The target is a toxin from Methylococcales, or possibly one domain of it, with this sequence: MQIKKTVLADEDLVDIYLYGSQNFGQSQAERYFAEINQAFSFLAVNPWVANERPEFVPPARIHPHGKHLIVYTVEDDFLLIVRVLHQRMDIKQHI

Its binding site is mostly helical, and the binder is a nanobody that starts as: DVQLVESGGGLVQPGGSLRLSCAASESVYPPRVLAWYRQGPGEQRELVAVILKGSGAFYADSVKGRFTISRDNAKNMVYLLMSNLRPEDTAVYYCNRLVSEPWGQGTQVTVSS

Backbone model:
Amino acid sequence: MQIKKTVLADEDLVDIYLYGSQNFGQSQAERYFAEINQAFSFLAVNPWVANERPEFVPPARIHPHGKHLIVYTVEDDFLLIVRVLHQRMDIKQHI
Amino acid sequence: DVQLVESGGGLVQPGGSLRLSCAASESVYPPRVLAWYRQGPGEQRELVAVILKGSGAFYADSVKGRFTISRDNAKNMVYLLMSNLRPEDTAVYYCNRLVSEPWGQGTQVTVSS
Repeated sequence: MQIKKTVLADEDLVDIYLYGSQNFGQSQAERYFAEINQAFSFLAVNPWVANERPEFVPPARIHPHGKHLIVYTVEDDFLLIVRVLHQRMDIKQHI
Repeated sequence: DVQLVESGGGLVQPGGSLRLSCAASESVYPPRVLAWYRQGPGEQRELVAVILKGSGAFYADSVKGRFTISRDNAKNMVYLLMSNLRPEDTAVYYCNRLVSEPWGQGTQVTVSS
């Protein structure tokens, strides 16, 4: 399944990478960034591992990785990464 | 896949300027995020600057105020304007979509008197 990301998801990833580089060093940030991308690949093969959350419009699925939550939807031909939010953020305010 | 090709490097004196170019291959769409990295002799590759489509830029502390990243979406180009160059800026410079394999060949910048 092809992976696509929203503009906001791309910005989330840049923020995560830059924060990690500034606070934990570039090597740690690159490793964590690679782990998140591997999680996207896992979800592209196993898109149904998280249930749809009907409280979102449109309904979305949430998969935790590290300190972040991967918010995604399953489309006809692709997996859409909607956001990658810190686990303490209010998901409804950021979708 | 988008391929990125770096150019514009060369030999320059301390205090000089260079503009590096990153050309994205004609693809379905231009990349939303592009970054410049550099790798000096015997060093690890380090992030220099990041530009987002439609938003601002980030710079490493070592280059803030001296380097400017910009993009021309019509030409599918990203630039790094380097000013007030120092010997420690000597490196191979790469553009990339944030630690995305494969890396290009890069472009050599040498700052020496």

Numbering runs sequentially along each chain and follows no antibody scheme. On the target, the site includes the hydrophobic and aromatic V7, V14, Y17, L18 and F33, the acidic D10, E11, D15 and E30, and the polar S21, Q22 and Q26, all in helices. K5 lies in a strand and T6 in a loop. All structures and outcomes here come from computer predictions judged at the interface, and none is measured. Each design is made from the running best and compared with it.

What happens with K53R, an edit to a binder lysine in CDR2 that has no lasting contact with the target? The modelled interface improves, and this design becomes the running best. The arginine finds no regular partner either, so the contacts do not explain the gain.

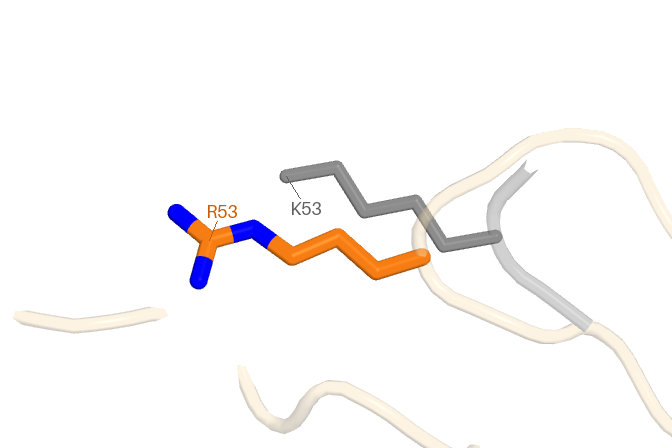
K53R is shown with the old side chain in gray and the new in orange, with no target residue (otherwise blue) near enough to draw. Here and below, any dashes link polar atoms that lie close in one sampled model; the discussion ignores those that don't recur across predictions.

In CDR3, the binder's L98 rests against the target's V14, Y17 and F33, so how does L98F fare? It is predicted to be harmful, and leucine stays. The variant cannot be placed reliably on the target, perhaps because a rigid ring is too bulky here.

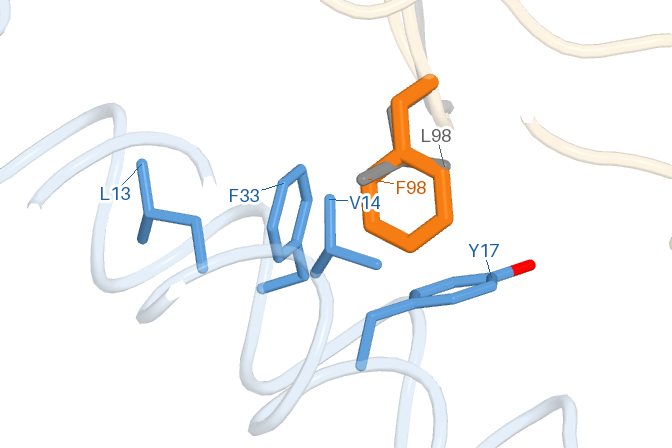
L98F is laid onto the earlier design's pose, beside target residues L13, V14, Y17 and F33.

What if L98V puts a smaller side chain against that patch? The score is essentially unchanged, and the edit is not kept. Valine touches only the target's Y17. The binder's R53 gains a salt bridge to E11, while its R32 loses contact with V7, D10 and the K5 backbone. These shifts may roughly cancel.

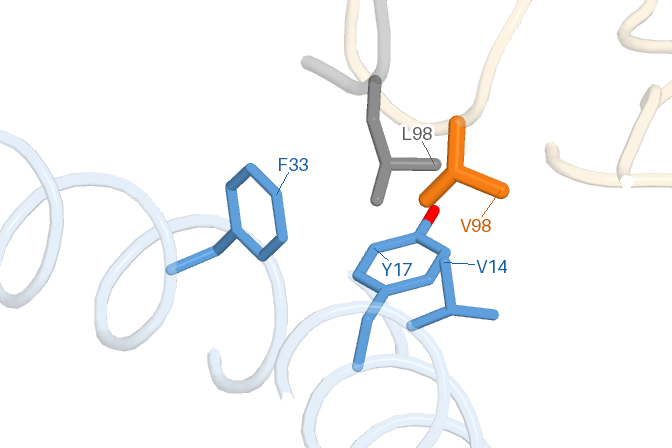
L98V appears with the target's V14, Y17 and F33.

What does L52F do in CDR2, where the binder's leucine lies against the target's V14? It is predicted to be harmless but no better, so the running best stands. The ring keeps V14 and also reaches E11, extra contact that apparently adds little.

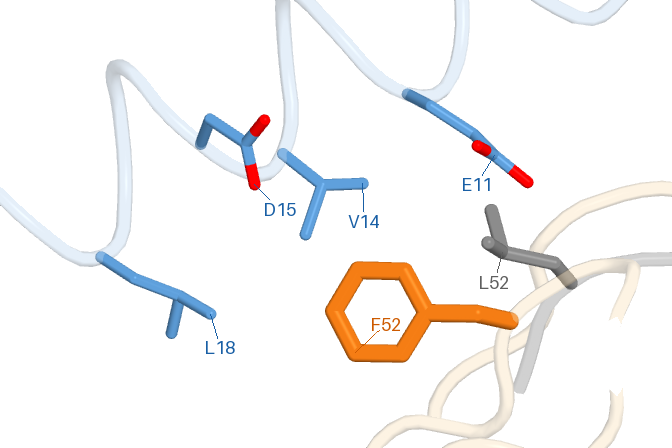
L52F is drawn among target residues E11, V14, D15 and L18.

And what of L52D, which trades that same leucine for a charged residue? The modelled interface deteriorates sharply, and the edit is dropped. No dependable binding arrangement emerges. Aspartate is probably a poor cover for the target's nonpolar V14, and the nearby E11 may repel it.

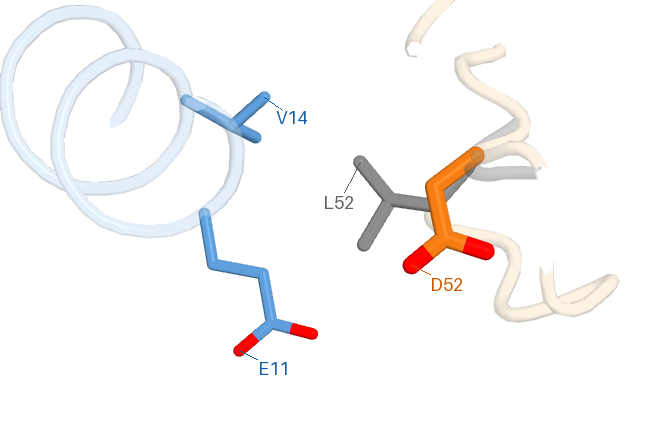
L52D is overlaid on the earlier pose, near the target's E11 and V14.

How does L52V, a shorter hydrophobic residue, compare with leucine opposite the target's V14? This design is inferior by the score and is set aside. Its placement is uncertain, but the result suggests that position 52 needs reach as well as nonpolar character.

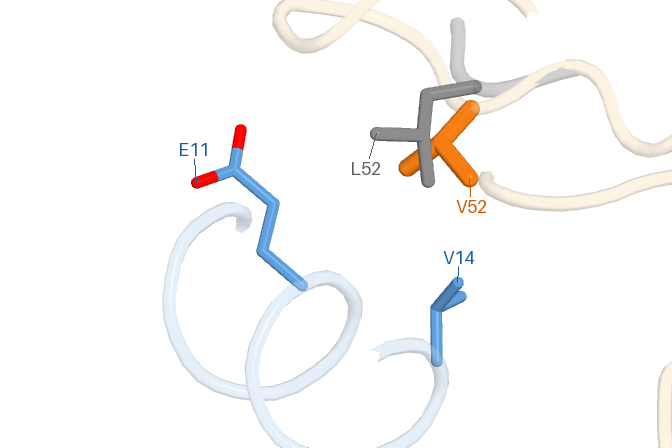
L52V is set onto the earlier pose with target residues E11 and V14.

What follows when L52M and F58M together replace the CDR2 residues touching the target's V14 and L18, respectively? The pair is predicted to be very harmful, and neither is kept. The model settles on no trustworthy pose. Flexible methionines may define the surface less well, but the blame cannot be divided between them.

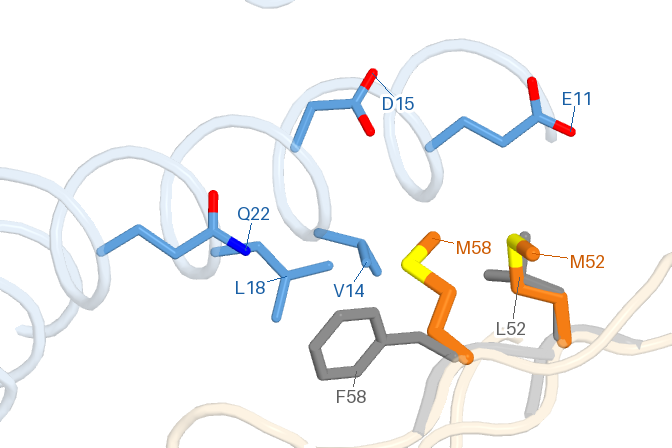
L52M and F58M are laid onto the earlier pose, with the target's E11, V14, D15, L18 and Q22.

What if F58D alone replaces the ring that touches the target's L18? The modelled interface deteriorates, leaving the running best as it is. Again the binder has no reliable placement. Losing the ring's packing and bringing a carboxylate toward an acidic helix are both plausible causes.

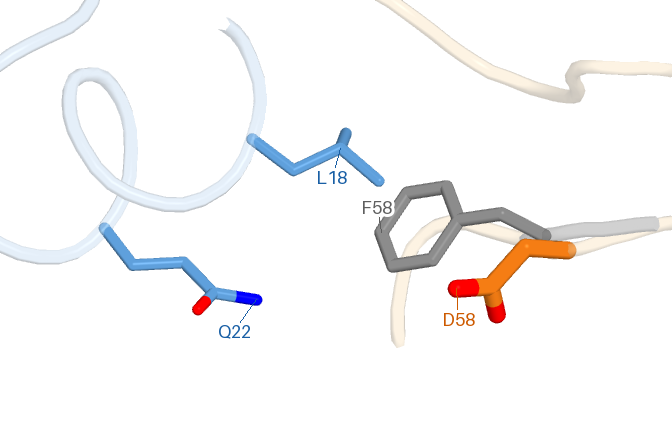
F58D is superimposed on the earlier pose beside target residues L18 and Q22.

How does a design fare with both V33I, at a CDR1 valine touching the target's V14, and F58K, at the ring on L18? It is superior by the score, and both edits enter the running best. I33 lies against the target's D10, while K58 touches E11 and V14 and forms salt bridges with E11 and D15. The binder's Y37 gains packing with Y17, its L47 reaches L18, and its R53 hydrogen-bonds to the K5 backbone. Its R32 lets go of K5, V7 and D10. A positive charge facing the acidic helix is a likely benefit, consistent with the aspartate result, though neither edit is tested alone.

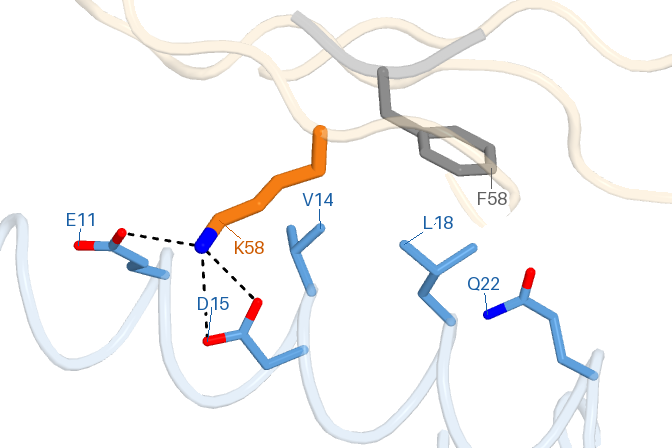
F58K is shown with the target's E11, V14, D15, L18 and Q22.

The binder's V99 in CDR3 now meets the target's Y17, E30 and F33, so what does V99M do? The edit is predicted to be harmful and is not adopted. Methionine touches the same residues, so the contacts offer no clear explanation.

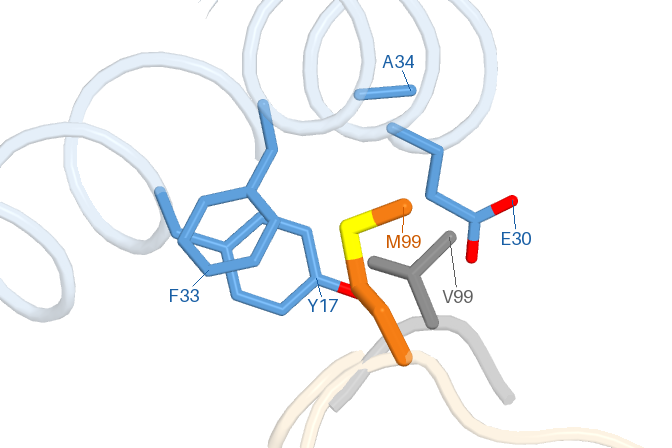
V99M appears beside target residues Y17, E30, F33 and A34.

What comes of V50F, which enlarges a CDR2 valine sitting against the target's V14? The modelled interface deteriorates badly, and valine remains. No convincing pose is found, which suggests there is too little room for a ring.

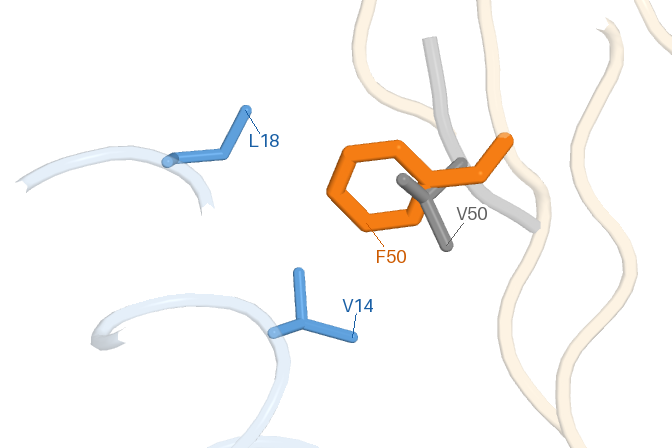
V50F is drawn with the target's V14 and L18.

What about trimming that valine with V50A? By the score this design is inferior, and it is discarded. Alanine still touches V14, but the binder's L52 no longer does. Hydrogen bonds from the binder's Y37 to Y17 and from its L47 backbone to Q26 disappear. Its R32 regains D10 and the K5 backbone, and its R45 backbone bonds to Q26. Valine may be just the size to seat the surrounding residues.

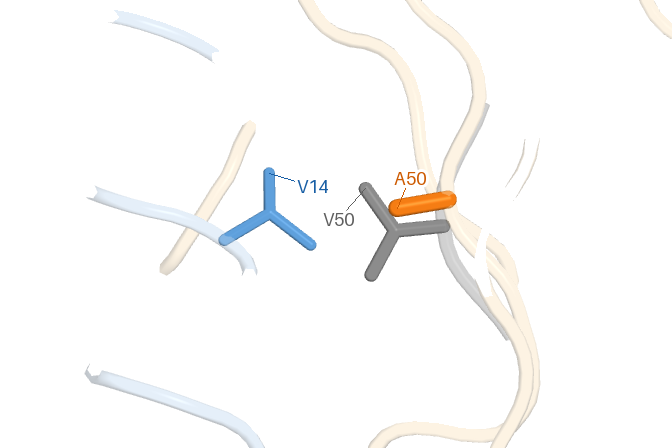
V50A is shown next to target residue V14.

The binder's R32 in CDR1 has no persistent target contact in the running best, so what does R32P do? It is predicted to be helpful and is carried forward. Proline also has no steady partner, so contacts do not account for the gain. Its restricted backbone might hold the loop in a suitable shape.

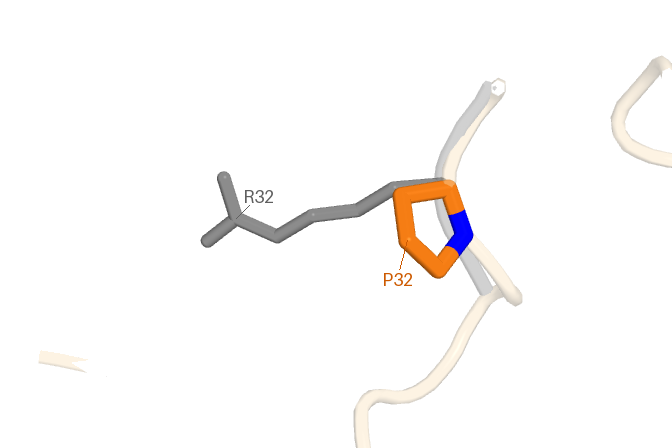
R32P is shown with no target residue close enough to draw.

In this running best, where the binder's L52 touches the target's E11 and V14, how does L52F fare? The modelled interface deteriorates, and leucine is retained. The ring adds contact with D10, but the binder's R53 loses its hydrogen bond to the K5 backbone. That bond was absent when the same edit was harmless, which may explain the difference.

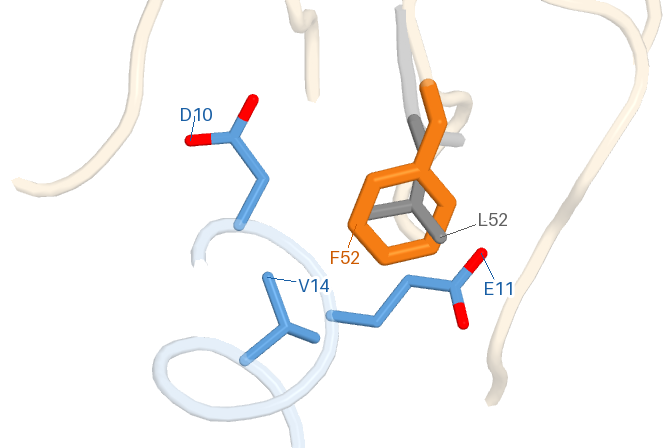
L52F appears with the target's D10, E11 and V14.

What if L52F, at that same leucine, is combined with L98F, at a leucine now touching the target's Y17 and F33? The design is far inferior by the score, and both edits are dropped. F52 keeps E11 and V14, and F98 adds V14. The binder's Y37, L47 and R53 lose their hydrogen bonds to the target, although its R45 backbone gains a bond to Q26. The added bulk may shift the binder out of position.

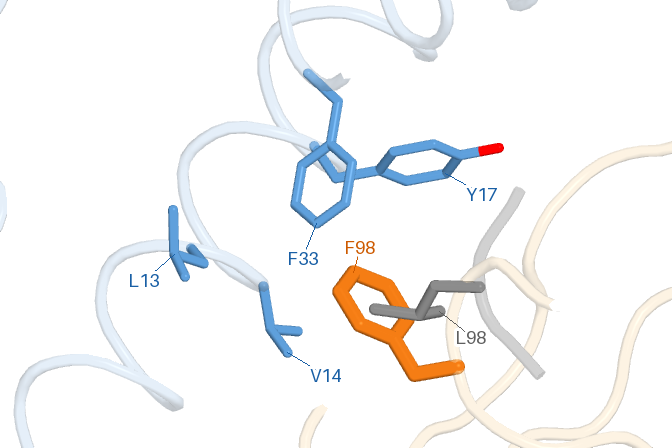
L98F is drawn among target residues L13, V14, Y17 and F33.

With P32 in place, what does V99M do to the valine's fit against the target's Y17, E30 and F33? It is again predicted to be harmful, so valine stays. Methionine keeps those partners, while the binder's R53 loses its bond to K5. Both results for this edit hint that a compact side chain fits better.

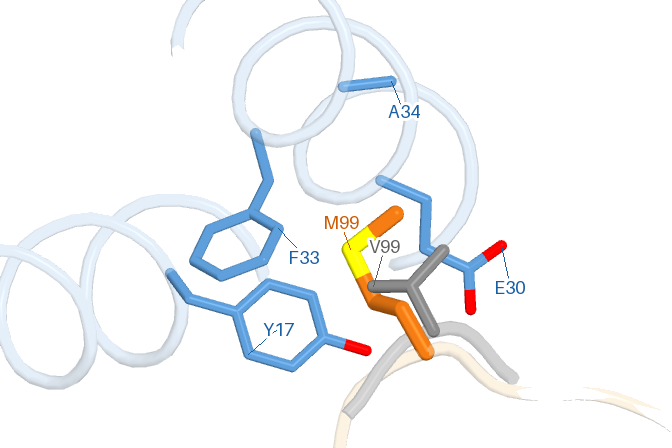
V99M is shown with the target's Y17, E30, F33 and A34.

And how does L98F fare by itself here, replacing the leucine on the target's Y17 and F33? The modelled interface deteriorates greatly, and the edit is rejected. The ring adds V14, but the binder's Y37, L47 and R53 lose their hydrogen bonds. L98F is thus enough to produce the losses seen in the paired design, probably through crowding.

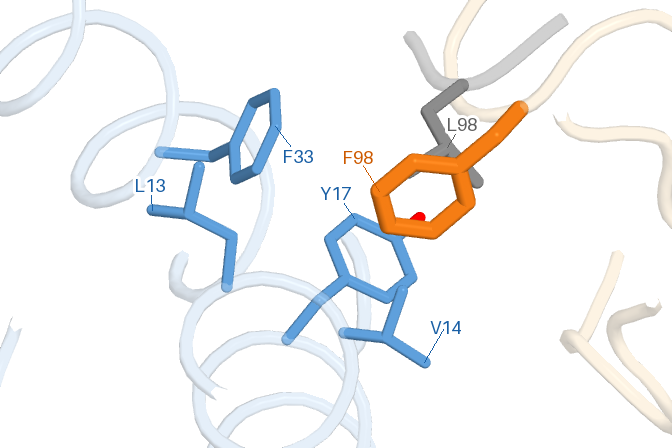
L98F appears beside target residues L13, V14, Y17 and F33.

The overall best design carries R32P, V33I, K53R and F58K. It is far superior to the start by the score, and its interface is predicted with moderate confidence. Its sequence is: DVQLVESGGGLVQPGGSLRLSCAASESVYPPPILAWYRQGPGEQRELVAVILRGSGAKYADSVKGRFTISRDNAKNMVYLLMSNLRPEDTAVYYCNRLVSEPWGQGTQVTVSS

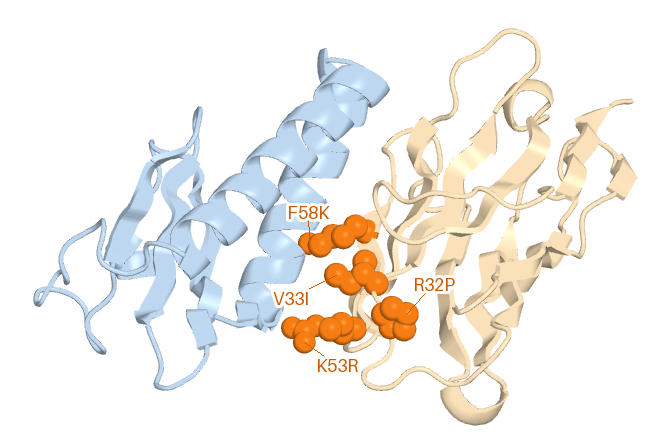
The whole final complex shows the target in pale blue and the binder in pale orange, with side chains that differ from the start as orange spheres.

For this target, the predictions favor closely sized hydrophobic residues over the nonpolar patch: binder V50 and L52 on V14, L47 on Y17 and L18, and L98 and V99 on Y17 and F33. Beside the target's acids they favor positive charges, with binder R53 pairing with D10 and K58 with D15, while I33 also rests on D10. Hydrogen bonds complete the fit, from the binder's Y37 to Y17, its L47 backbone to Q26, its D61 backbone to Q22, and its R53 to the K5 backbone. Proline is favored at binder position 32 despite having no steady contact.

The predictions argue against aspartate at binder positions 52 or 58, phenylalanine at 50 or 98, smaller residues at 50 or 52, and methionine at 99. Phenylalanine at 52 is neutral at best. A larger side chain that touches more of the target is best avoided when it costs the surrounding hydrogen bonds.